The starting design is a 113-residue nanobody that sits against a mostly helical face of its target, an Actinomycetes protein annotated as a putative host cell surface-exposed lipoprotein with an Ltp-like helix-turn-helix domain. Every structure and binding effect described here is a computed prediction rather than a measurement.

The target's sequence: MGRPPPGDVHTLLDDIGAEESEADKVPIEWQNALTKADRYANRQHMSQARLYRQLTSDVGEGFTEEAAQYAIENVNADWNANALVKARNYQERQAMSVDRIYRQLTSEHGEGFTPEQAQYAIDNL

The starting nanobody: DVQLQASGGGSVQAGGSLRLSCVASQNVISKRIAGWYRQVPGSQRERVALIVGDATIYAGSVEGRFTISRDNAKNSIYLQMNNLKPEDSAVYYCRALFGRSYWGQGTQVTVSS

The two are predicted to dock like this:
Amino acid sequence: MGRPPPGDVHTLLDDIGAEESEADKVPIEWQNALTKADRYANRQHMSQARLYRQLTSDVGEGFTEEAAQYAIENVNADWNANALVKARNYQERQAMSVDRIYRQLTSEHGEGFTPEQAQYAIDNL
Amino acid sequence: DVQLQASGGGSVQAGGSLRLSCVASQNVISKRIAGWYRQVPGSQRERVALIVGDATIYAGSVEGRFTISRDNAKNSIYLQMNNLKPEDSAVYYCRALFGRSYWGQGTQVTVSS
Repeated sequence: MGRPPPGDVHTLLDDIGAEESEADKVPIEWQNALTKADRYANRQHMSQARLYRQLTSDVGEGFTEEAAQYAIENVNADWNANALVKARNYQERQAMSVDRIYRQLTSEHGEGFTPEQAQYAIDNL
Repeated sequence: DVQLQASGGGSVQAGGSLRLSCVASQNVISKRIAGWYRQVPGSQRERVALIVGDATIYAGSVEGRFTISRDNAKNSIYLQMNNLKPEDSAVYYCRALFGRSYWGQGTQVTVSS
């Protein structure tokens, strides 16, 4: 039965003494989204924005937005560290200038890091 | 019980600007995924702009023209819409994800040639 919000059904459970108790289980789709998020964030060093798109896109993982929210909120990742990894790769492997690296890091069609995360990366190259 | 109230829609000529506001009755926007969707009759609701953690995501069709922002003190998000086009005409809905989805009632945006 796993239940959802009004007018709908999902599955968010929030209770019970019996242990994970049938009622408090995180839905399997949400658990799977978190598993994928860990891999994308920590093995491929994605930004939060790119991760969200990857989790929810029909051509990517196809999770619901609720599952992606759960995944983003619970993944253990250092987004500044990810930006730095990407910046170093662009500099060392593609010989990009610092200015071009910044643009690549912050572009929504590139890496999708925030300006603050990209600046952190540039400051620590 | 969480309620989201969207406002700021209206009619403008192409090239014009509008600013949408969405106020939550509880603190369900701070540090949460929240944003704006739109729907034209007969179509599915499409994602327009979201705040995801510290980042923002925009649909390609609005990139560079729309800016989403959040004011945690007012439990509000906003959508600044510049250089509006007739294709932007739709009902705009705000959404907050806090354990489940909460949707605002929608505000109509109509852009005339």

Residues are numbered sequentially along each chain, not by an antibody scheme. All three binding loops, the CDRs, take part. The binder's Ile33 in CDR1 and Leu50, Val52 and Ile57 in CDR2 gather around the target's Tyr52. Nearby, binder arginines pair with target glutamates: Arg32 with Glu73, the framework's Arg47 with Glu65, and CDR3's Arg95 with Glu65 and Glu66. Each new design is built on the best design so far and compared with it.

The first mutation is S101N, in CDR3, where the serine hydrogen-bonds to the target's Glu66. Here's my read on the prediction: probably a loss in affinity. The model can't settle on a placement for this binder, so there are no new contacts to inspect. Asparagine can also donate a hydrogen bond, but its extra length may not suit the spacing. Serine stays.

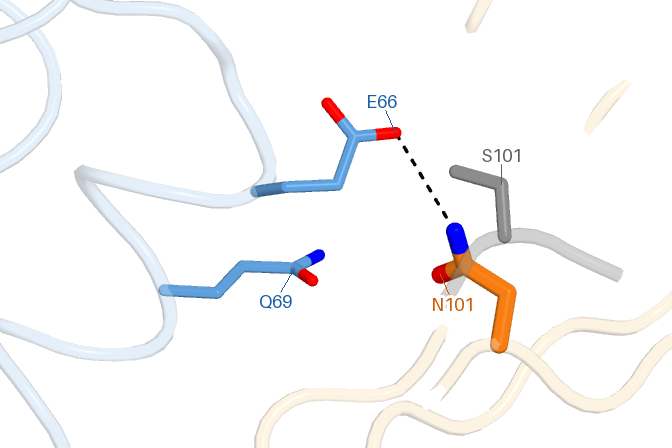
S101N beside the target's Glu66 and Gln69, with the old side chain in gray, the new one in orange and target residues in blue. In every panel, a dashed line is a polar contact in that particular model; the description keeps to bonds found in a majority of the models.

G53S adds a small polar side chain to CDR2, at a glycine that only grazes the target's Gln48. What it produces, in the model, is weaker binding. The complex is too uncertain to show why, and the glycine is kept.

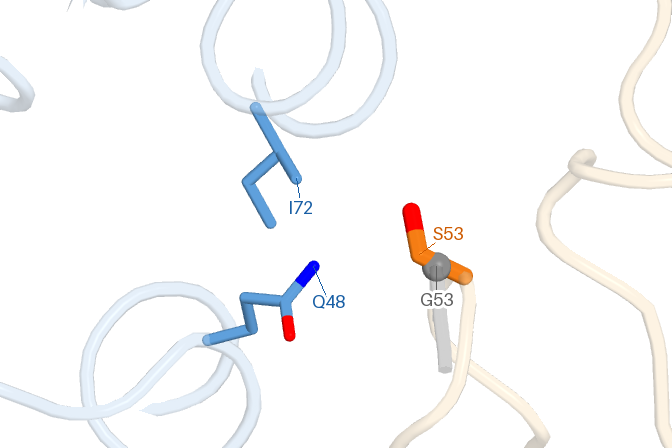
G53S with the target's Gln48 and Ile72.

V52L lengthens a CDR2 side chain that rests against the target's Tyr52 and Ile72. If you make this mutation, predicted binding goes up. The leucine keeps the contact with Tyr52 and lies against the target's Gln48 in place of Ile72. Its longer reach probably fills the space beside the aromatic ring better. V52L is carried forward.

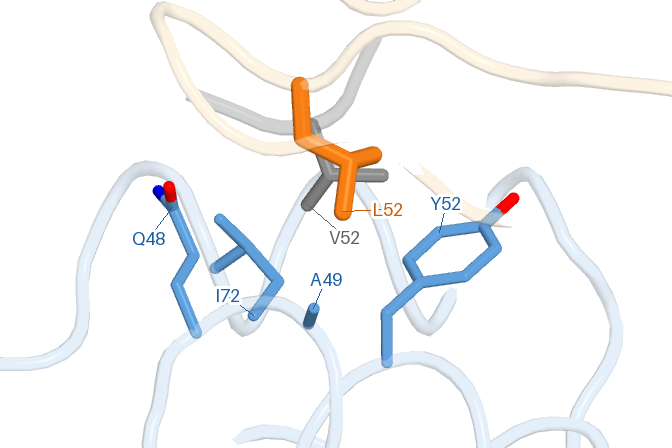
V52L among the target's Gln48, Ala49, Tyr52 and Ile72.

I33L swaps one isomer for another in CDR1, where the isoleucine touches the target's Tyr52 and Gln69. My read of the model is a large loss in affinity. No reliable binding arrangement emerges. Since the two residues are equal in size and similarly hydrophobic, the likely issue is shape: leucine branches one carbon farther from the backbone. The mutation is dropped.

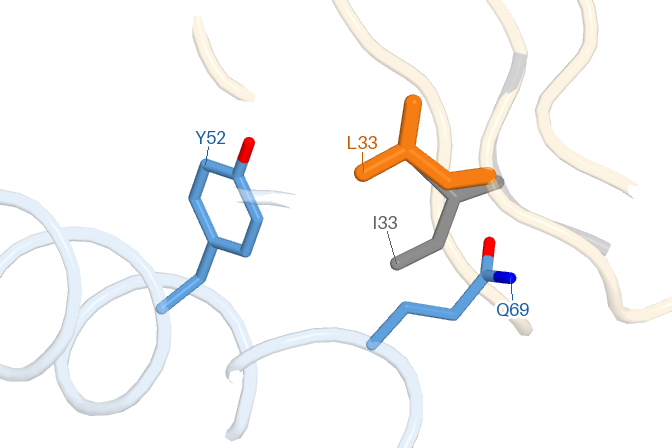
I33L next to the target's Tyr52 and Gln69.

I57F puts an aromatic ring in CDR2, replacing an isoleucine nestled against the target's Ala49, Tyr52 and Arg53. The computed result is much weaker binding. There is no trustworthy structure to read, but a broad, rigid ring may be too much for a spot bordered by a helix. Isoleucine stays.

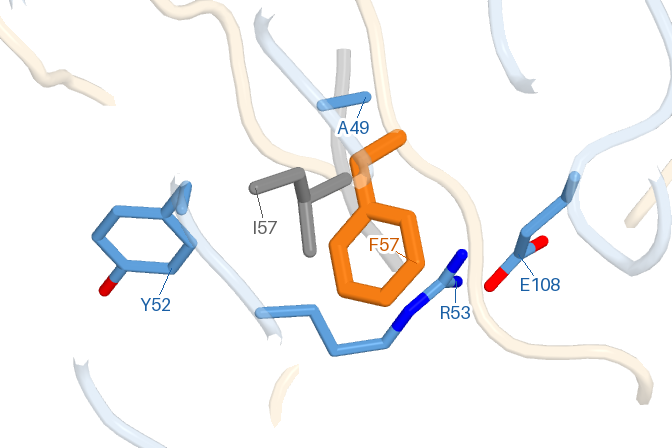
I57F with the target's Ala49, Tyr52, Arg53 and Glu108.

L97R brings a positive charge to CDR3, at a leucine that leans on the target's Gln69 and shares a backbone hydrogen bond with it. Make this change and predicted binding falls steeply. The binder's position becomes uncertain. Acidic target residues lie nearby, but the leucine's nonpolar fit may be worth more than an added charge, and it is kept.

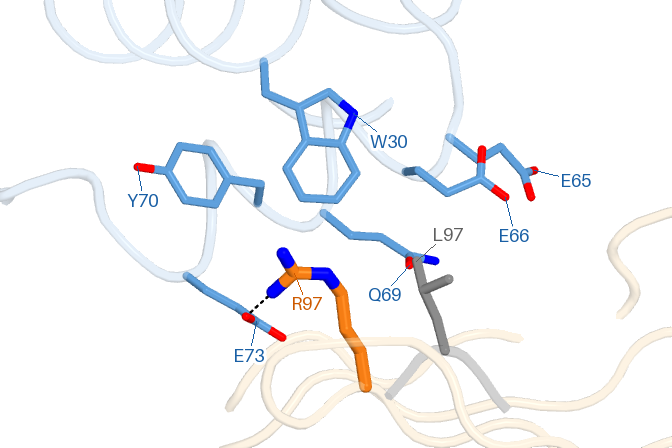
L97R with the target's Trp30, Glu65, Glu66, Gln69, Tyr70 and Glu73.

I33V trims one carbon from the CDR1 isoleucine that meets the target's Tyr52 and Gln69. I read this prediction as a probable gain in affinity. Valine holds both contacts, while elsewhere the binder's Glu63 loses its packing against the target's His109. The contacts don't explain the gain, though keeping isoleucine's branching with less bulk may let the surfaces settle together. I33V joins V52L.

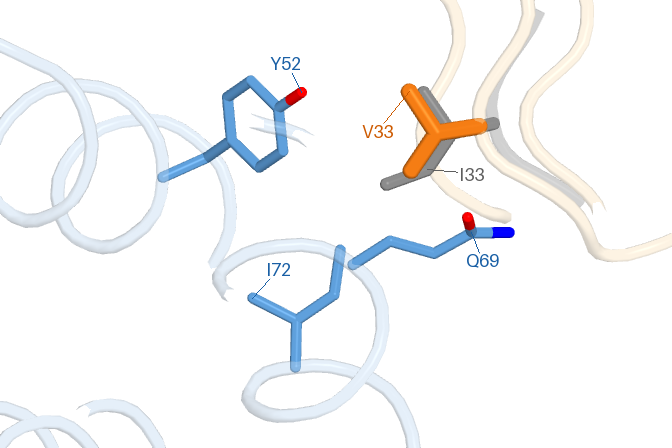
I33V beside the target's Tyr52, Gln69 and Ile72.

D54E extends an acidic CDR2 residue that just brushes the target's Thr114. What this produces is tighter predicted binding. The glutamate makes glancing contact with the target's Gln48, Thr114 and Gln117, and the binder's Val33 slips off the target's Tyr52. Extra reach toward that polar patch may help, but such light contacts are thin evidence. D54E is carried forward.

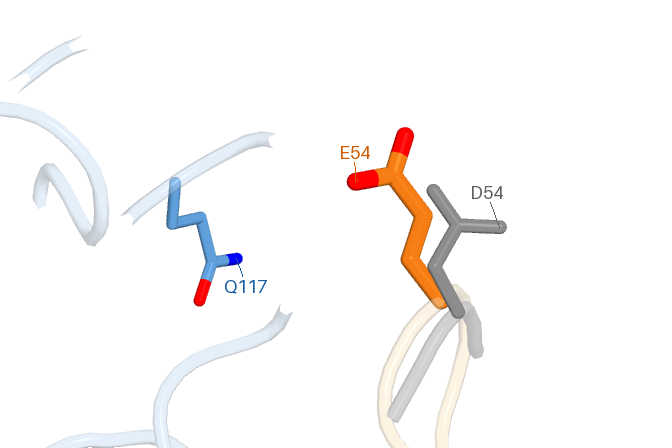
D54E near the target's Gln117.

L97R is now made on this updated binder, whose leucine lies against the target's Glu66 and Gln69. Binding is expected to go down sharply. The arginine forms salt bridges with the target's Glu66 and Glu73 and still touches Gln69, and a few new contacts appear elsewhere. However, the binder's Arg47, Leu52 and Ile57 lose packing they had with the target's Tyr52, Ile72 and Arg53, respectively. Accommodating the arginine seems to disturb the central fit more than the salt bridges can repay. Leucine stays.

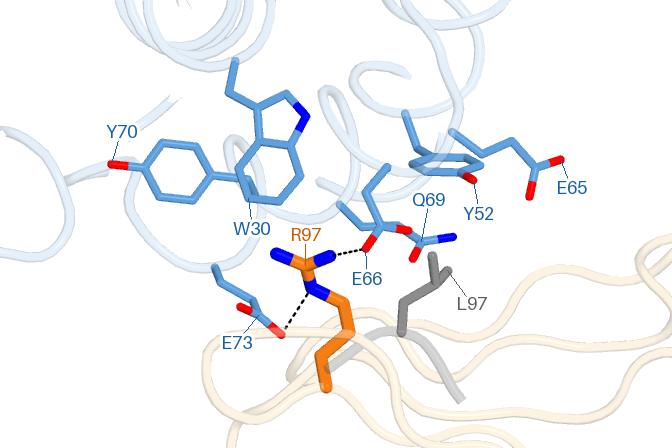
L97R amid the target's Trp30, Tyr52, Glu65, Glu66, Gln69, Tyr70 and Glu73.

V33I restores the original CDR1 residue, replacing a valine that currently touches the target's Gln69. Here the model points to a large loss in affinity. Isoleucine touches Gln69 too, but the binder's Leu52 comes away from the target's Ile72. The extra carbon may act as a wedge that props the neighboring surfaces apart. Valine is kept.

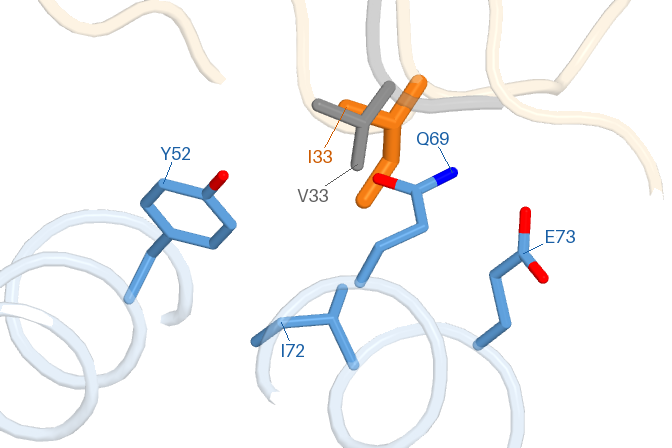
V33I with the target's Tyr52, Gln69, Ile72 and Glu73.

S101L puts a hydrophobic side chain where the CDR3 serine hydrogen-bonds to the target's Glu66. The modelled effect is weaker binding. Leucine rests against Glu66, but the hydrogen bond is gone, as is that glutamate's salt bridge with the binder's Arg95, and contacts shift in the other loops. Crowding a carboxylate while removing its polar partners is probably costly. The design is set aside.

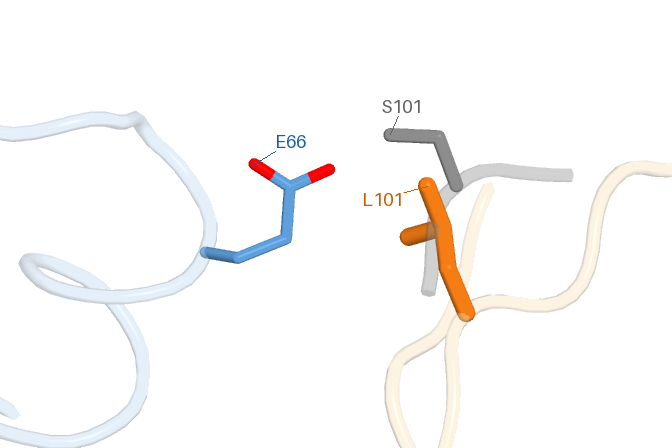
S101L beside the target's Glu66.

R32V replaces the CDR1 arginine that forms a salt bridge with the target's Glu73. If you make this swap, computed binding goes down a long way. Valine only skims the target's Gln69, and the binder's Leu52 loses touch with the target's Ile72. The charge pair looks like an important anchor that a short, neutral side chain cannot replace. Arginine stays.

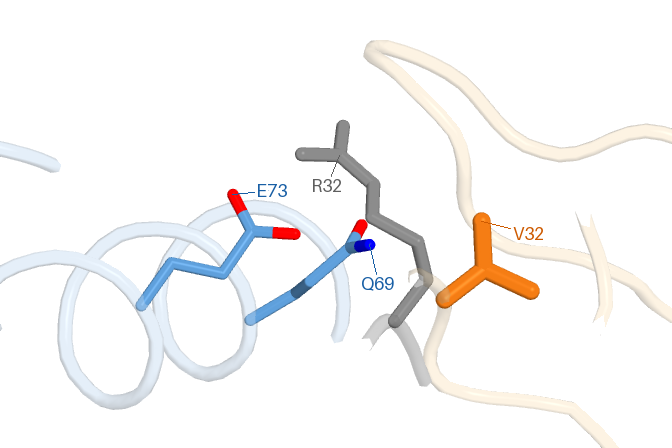
R32V with the target's Gln69 and Glu73.

F98A removes a CDR3 ring that has no consistent contact with the target. My read on this prediction: probably a gain in affinity. The alanine makes only faint contact with the target's Gln69, but the binder's Val33 regains its contact with the target's Tyr52. Any benefit is likely indirect, perhaps because the loops sit more comfortably without the ring. F98A becomes part of the best design so far.

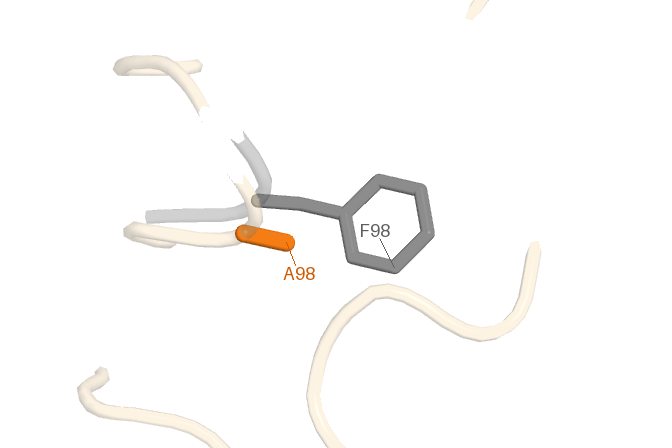
F98A, with no target residue near enough to draw.

G99A adds a methyl group next door in CDR3, where the glycine makes a backbone hydrogen bond to the target's Gln69. What comes out of the model is much weaker binding. That bond disappears, leaving only a passing touch on the target's Trp30. Glycine permits backbone angles that alanine resists, and the loop may need them to reach Gln69. Glycine is kept.

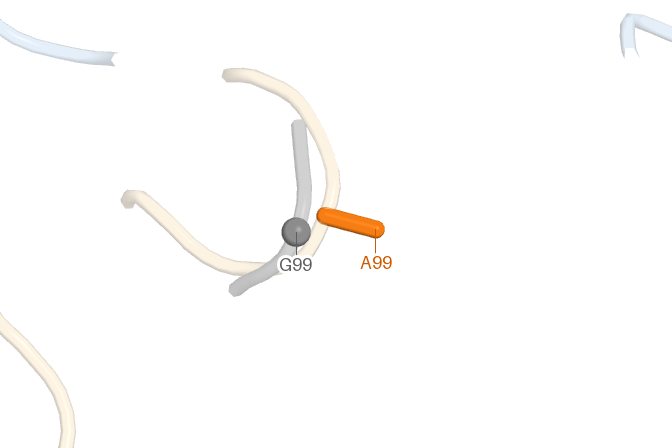
G99A, with the old binder overlaid on the new pose and no target residue near enough to draw.

Y58H changes a CDR2 residue whose backbone hydrogen-bonds to the target's Arg53. With this mutation, predicted binding stays about where it was. Histidine keeps that bond and makes backbone and side-chain hydrogen bonds to the target's Glu108. Such polar contacts may only replace bonds to water, for little net gain. Tyrosine remains.

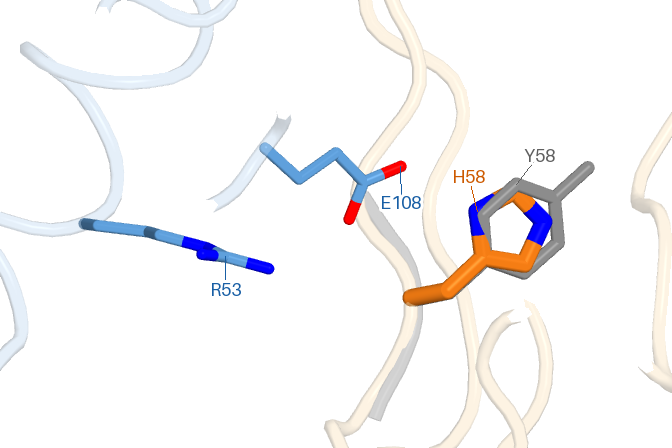
Y58H with the target's Arg53 and Glu108.

G53S+A55G changes two CDR2 positions together. At this point the binder's Gly53 has no stable target contact, and its Ala55 lightly touches the target's Gln48, Ala49 and Thr114. I read the computed result as a gain in affinity. The new serine hydrogen-bonds to Gln48, and the new glycine grazes Gln48 and Thr114. Between them, the binder's Glu54 gains a backbone hydrogen bond to Gln48 and settles against both it and the target's Trp79, although the binder's Arg47 leaves the target's Tyr52.

G53S alone was unfavorable earlier, so a glycine at 55 may give the loop the freedom to use the serine. But other mutations have accumulated since, and A55G has not been tried alone, so neither can claim the credit. Both are carried forward.

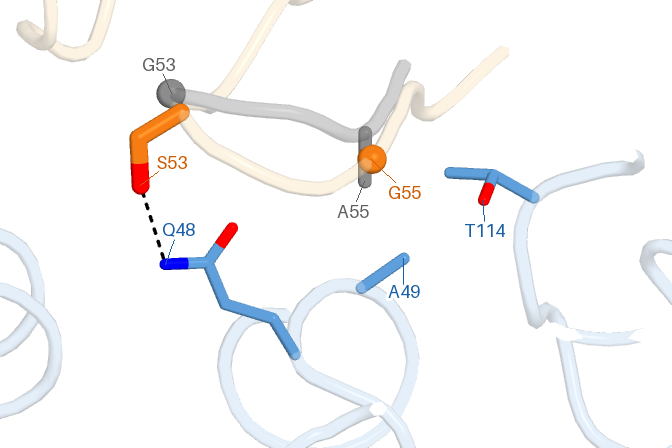
G53S+A55G with the target's Gln48, Ala49 and Thr114.

V33L enlarges the CDR1 valine that sits against the target's Tyr52 and Gln69. What it yields is weaker predicted binding. Leucine keeps both contacts, but the binder's Leu52 parts from the target's Tyr52, and the binder's Tyr58 and Gly99 lose their backbone hydrogen bonds to the target's Arg53 and Gln69. Extra bulk here again seems to be paid for elsewhere. Valine stays.

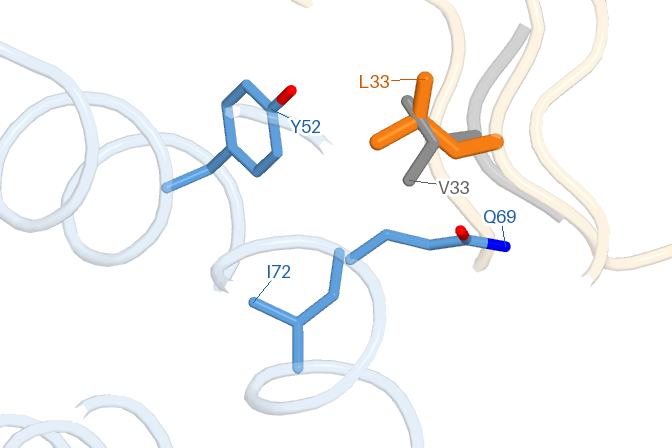
V33L beside the target's Tyr52, Gln69 and Ile72.

S101E places an acidic side chain at the CDR3 serine that hydrogen-bonds to the target's Glu66. Make this mutation and modelled binding goes down. The two glutamates sit close together, and Glu66 loses its salt bridge with the binder's Arg95, while backbone hydrogen bonds reshuffle elsewhere. Repulsion probably adds to the cost of giving up the small hydroxyl group. Serine is kept.

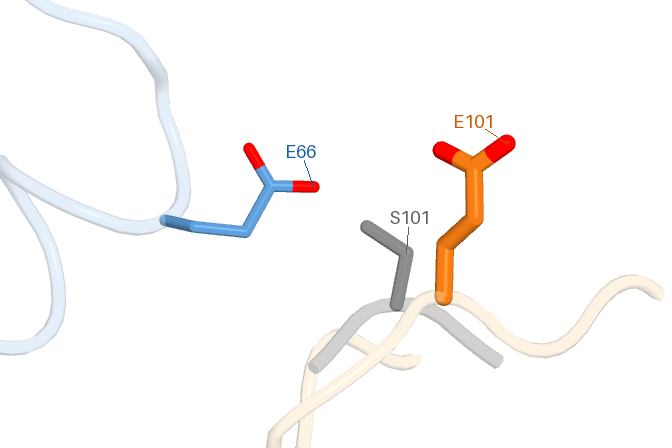
S101E next to the target's Glu66.

The best design overall is I33V+V52L+G53S+D54E+A55G+F98A. It is predicted to bind far better than the starting nanobody, and its interface is modelled with confidence.

Its sequence: DVQLQASGGGSVQAGGSLRLSCVASQNVISKRVAGWYRQVPGSQRERVALILSEGTIYAGSVEGRFTISRDNAKNSIYLQMNNLKPEDSAVYYCRALAGRSYWGQGTQVTVSS

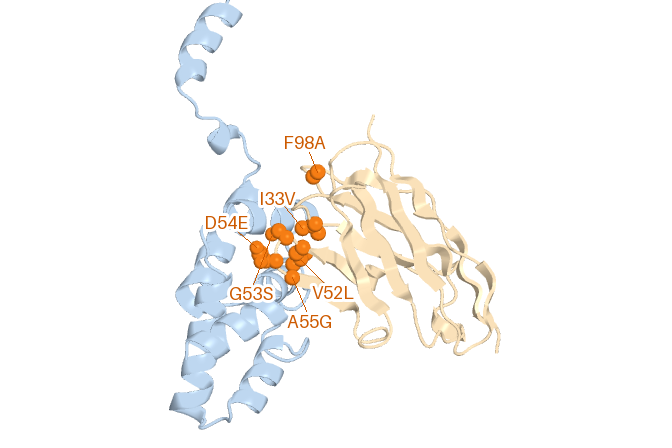
The whole final complex, with the target in pale blue, the binder in pale orange and side chains that differ from the start as orange spheres.

For this target, the predictions favor a closely fitted aliphatic patch around its Tyr52, supplied by the binder's Val33, Leu50, Leu52 and Ile57. Size matters position by position: valine does better than isoleucine or leucine at 33, leucine better than valine at 52, and isoleucine far better than phenylalanine at 57.

Around that patch, they favor positive charges and hydrogen-bond donors facing the target's Glu65, Glu66 and Glu73. The binder's Arg32 and Ser101 both outperform the replacements tried, while its Tyr37, Arg47 and Arg95 make similar contacts but were never varied. Near the target's Gln69, the preferred CDR3 has leucine at 97, a small residue at 98 and glycine at 99. Facing the target's Gln48, Trp79 and Gln117, the preferred CDR2 has the polar, flexible run of Ser53, Glu54 and Gly55.

The changes to avoid in the binder, by these predictions, are extra bulk at 33 or 57, loss of the charge at 32, a side chain at 99, a larger or acidic residue at 101, and arginine at 97, where even new salt bridges come with poorer packing in the middle of the interface.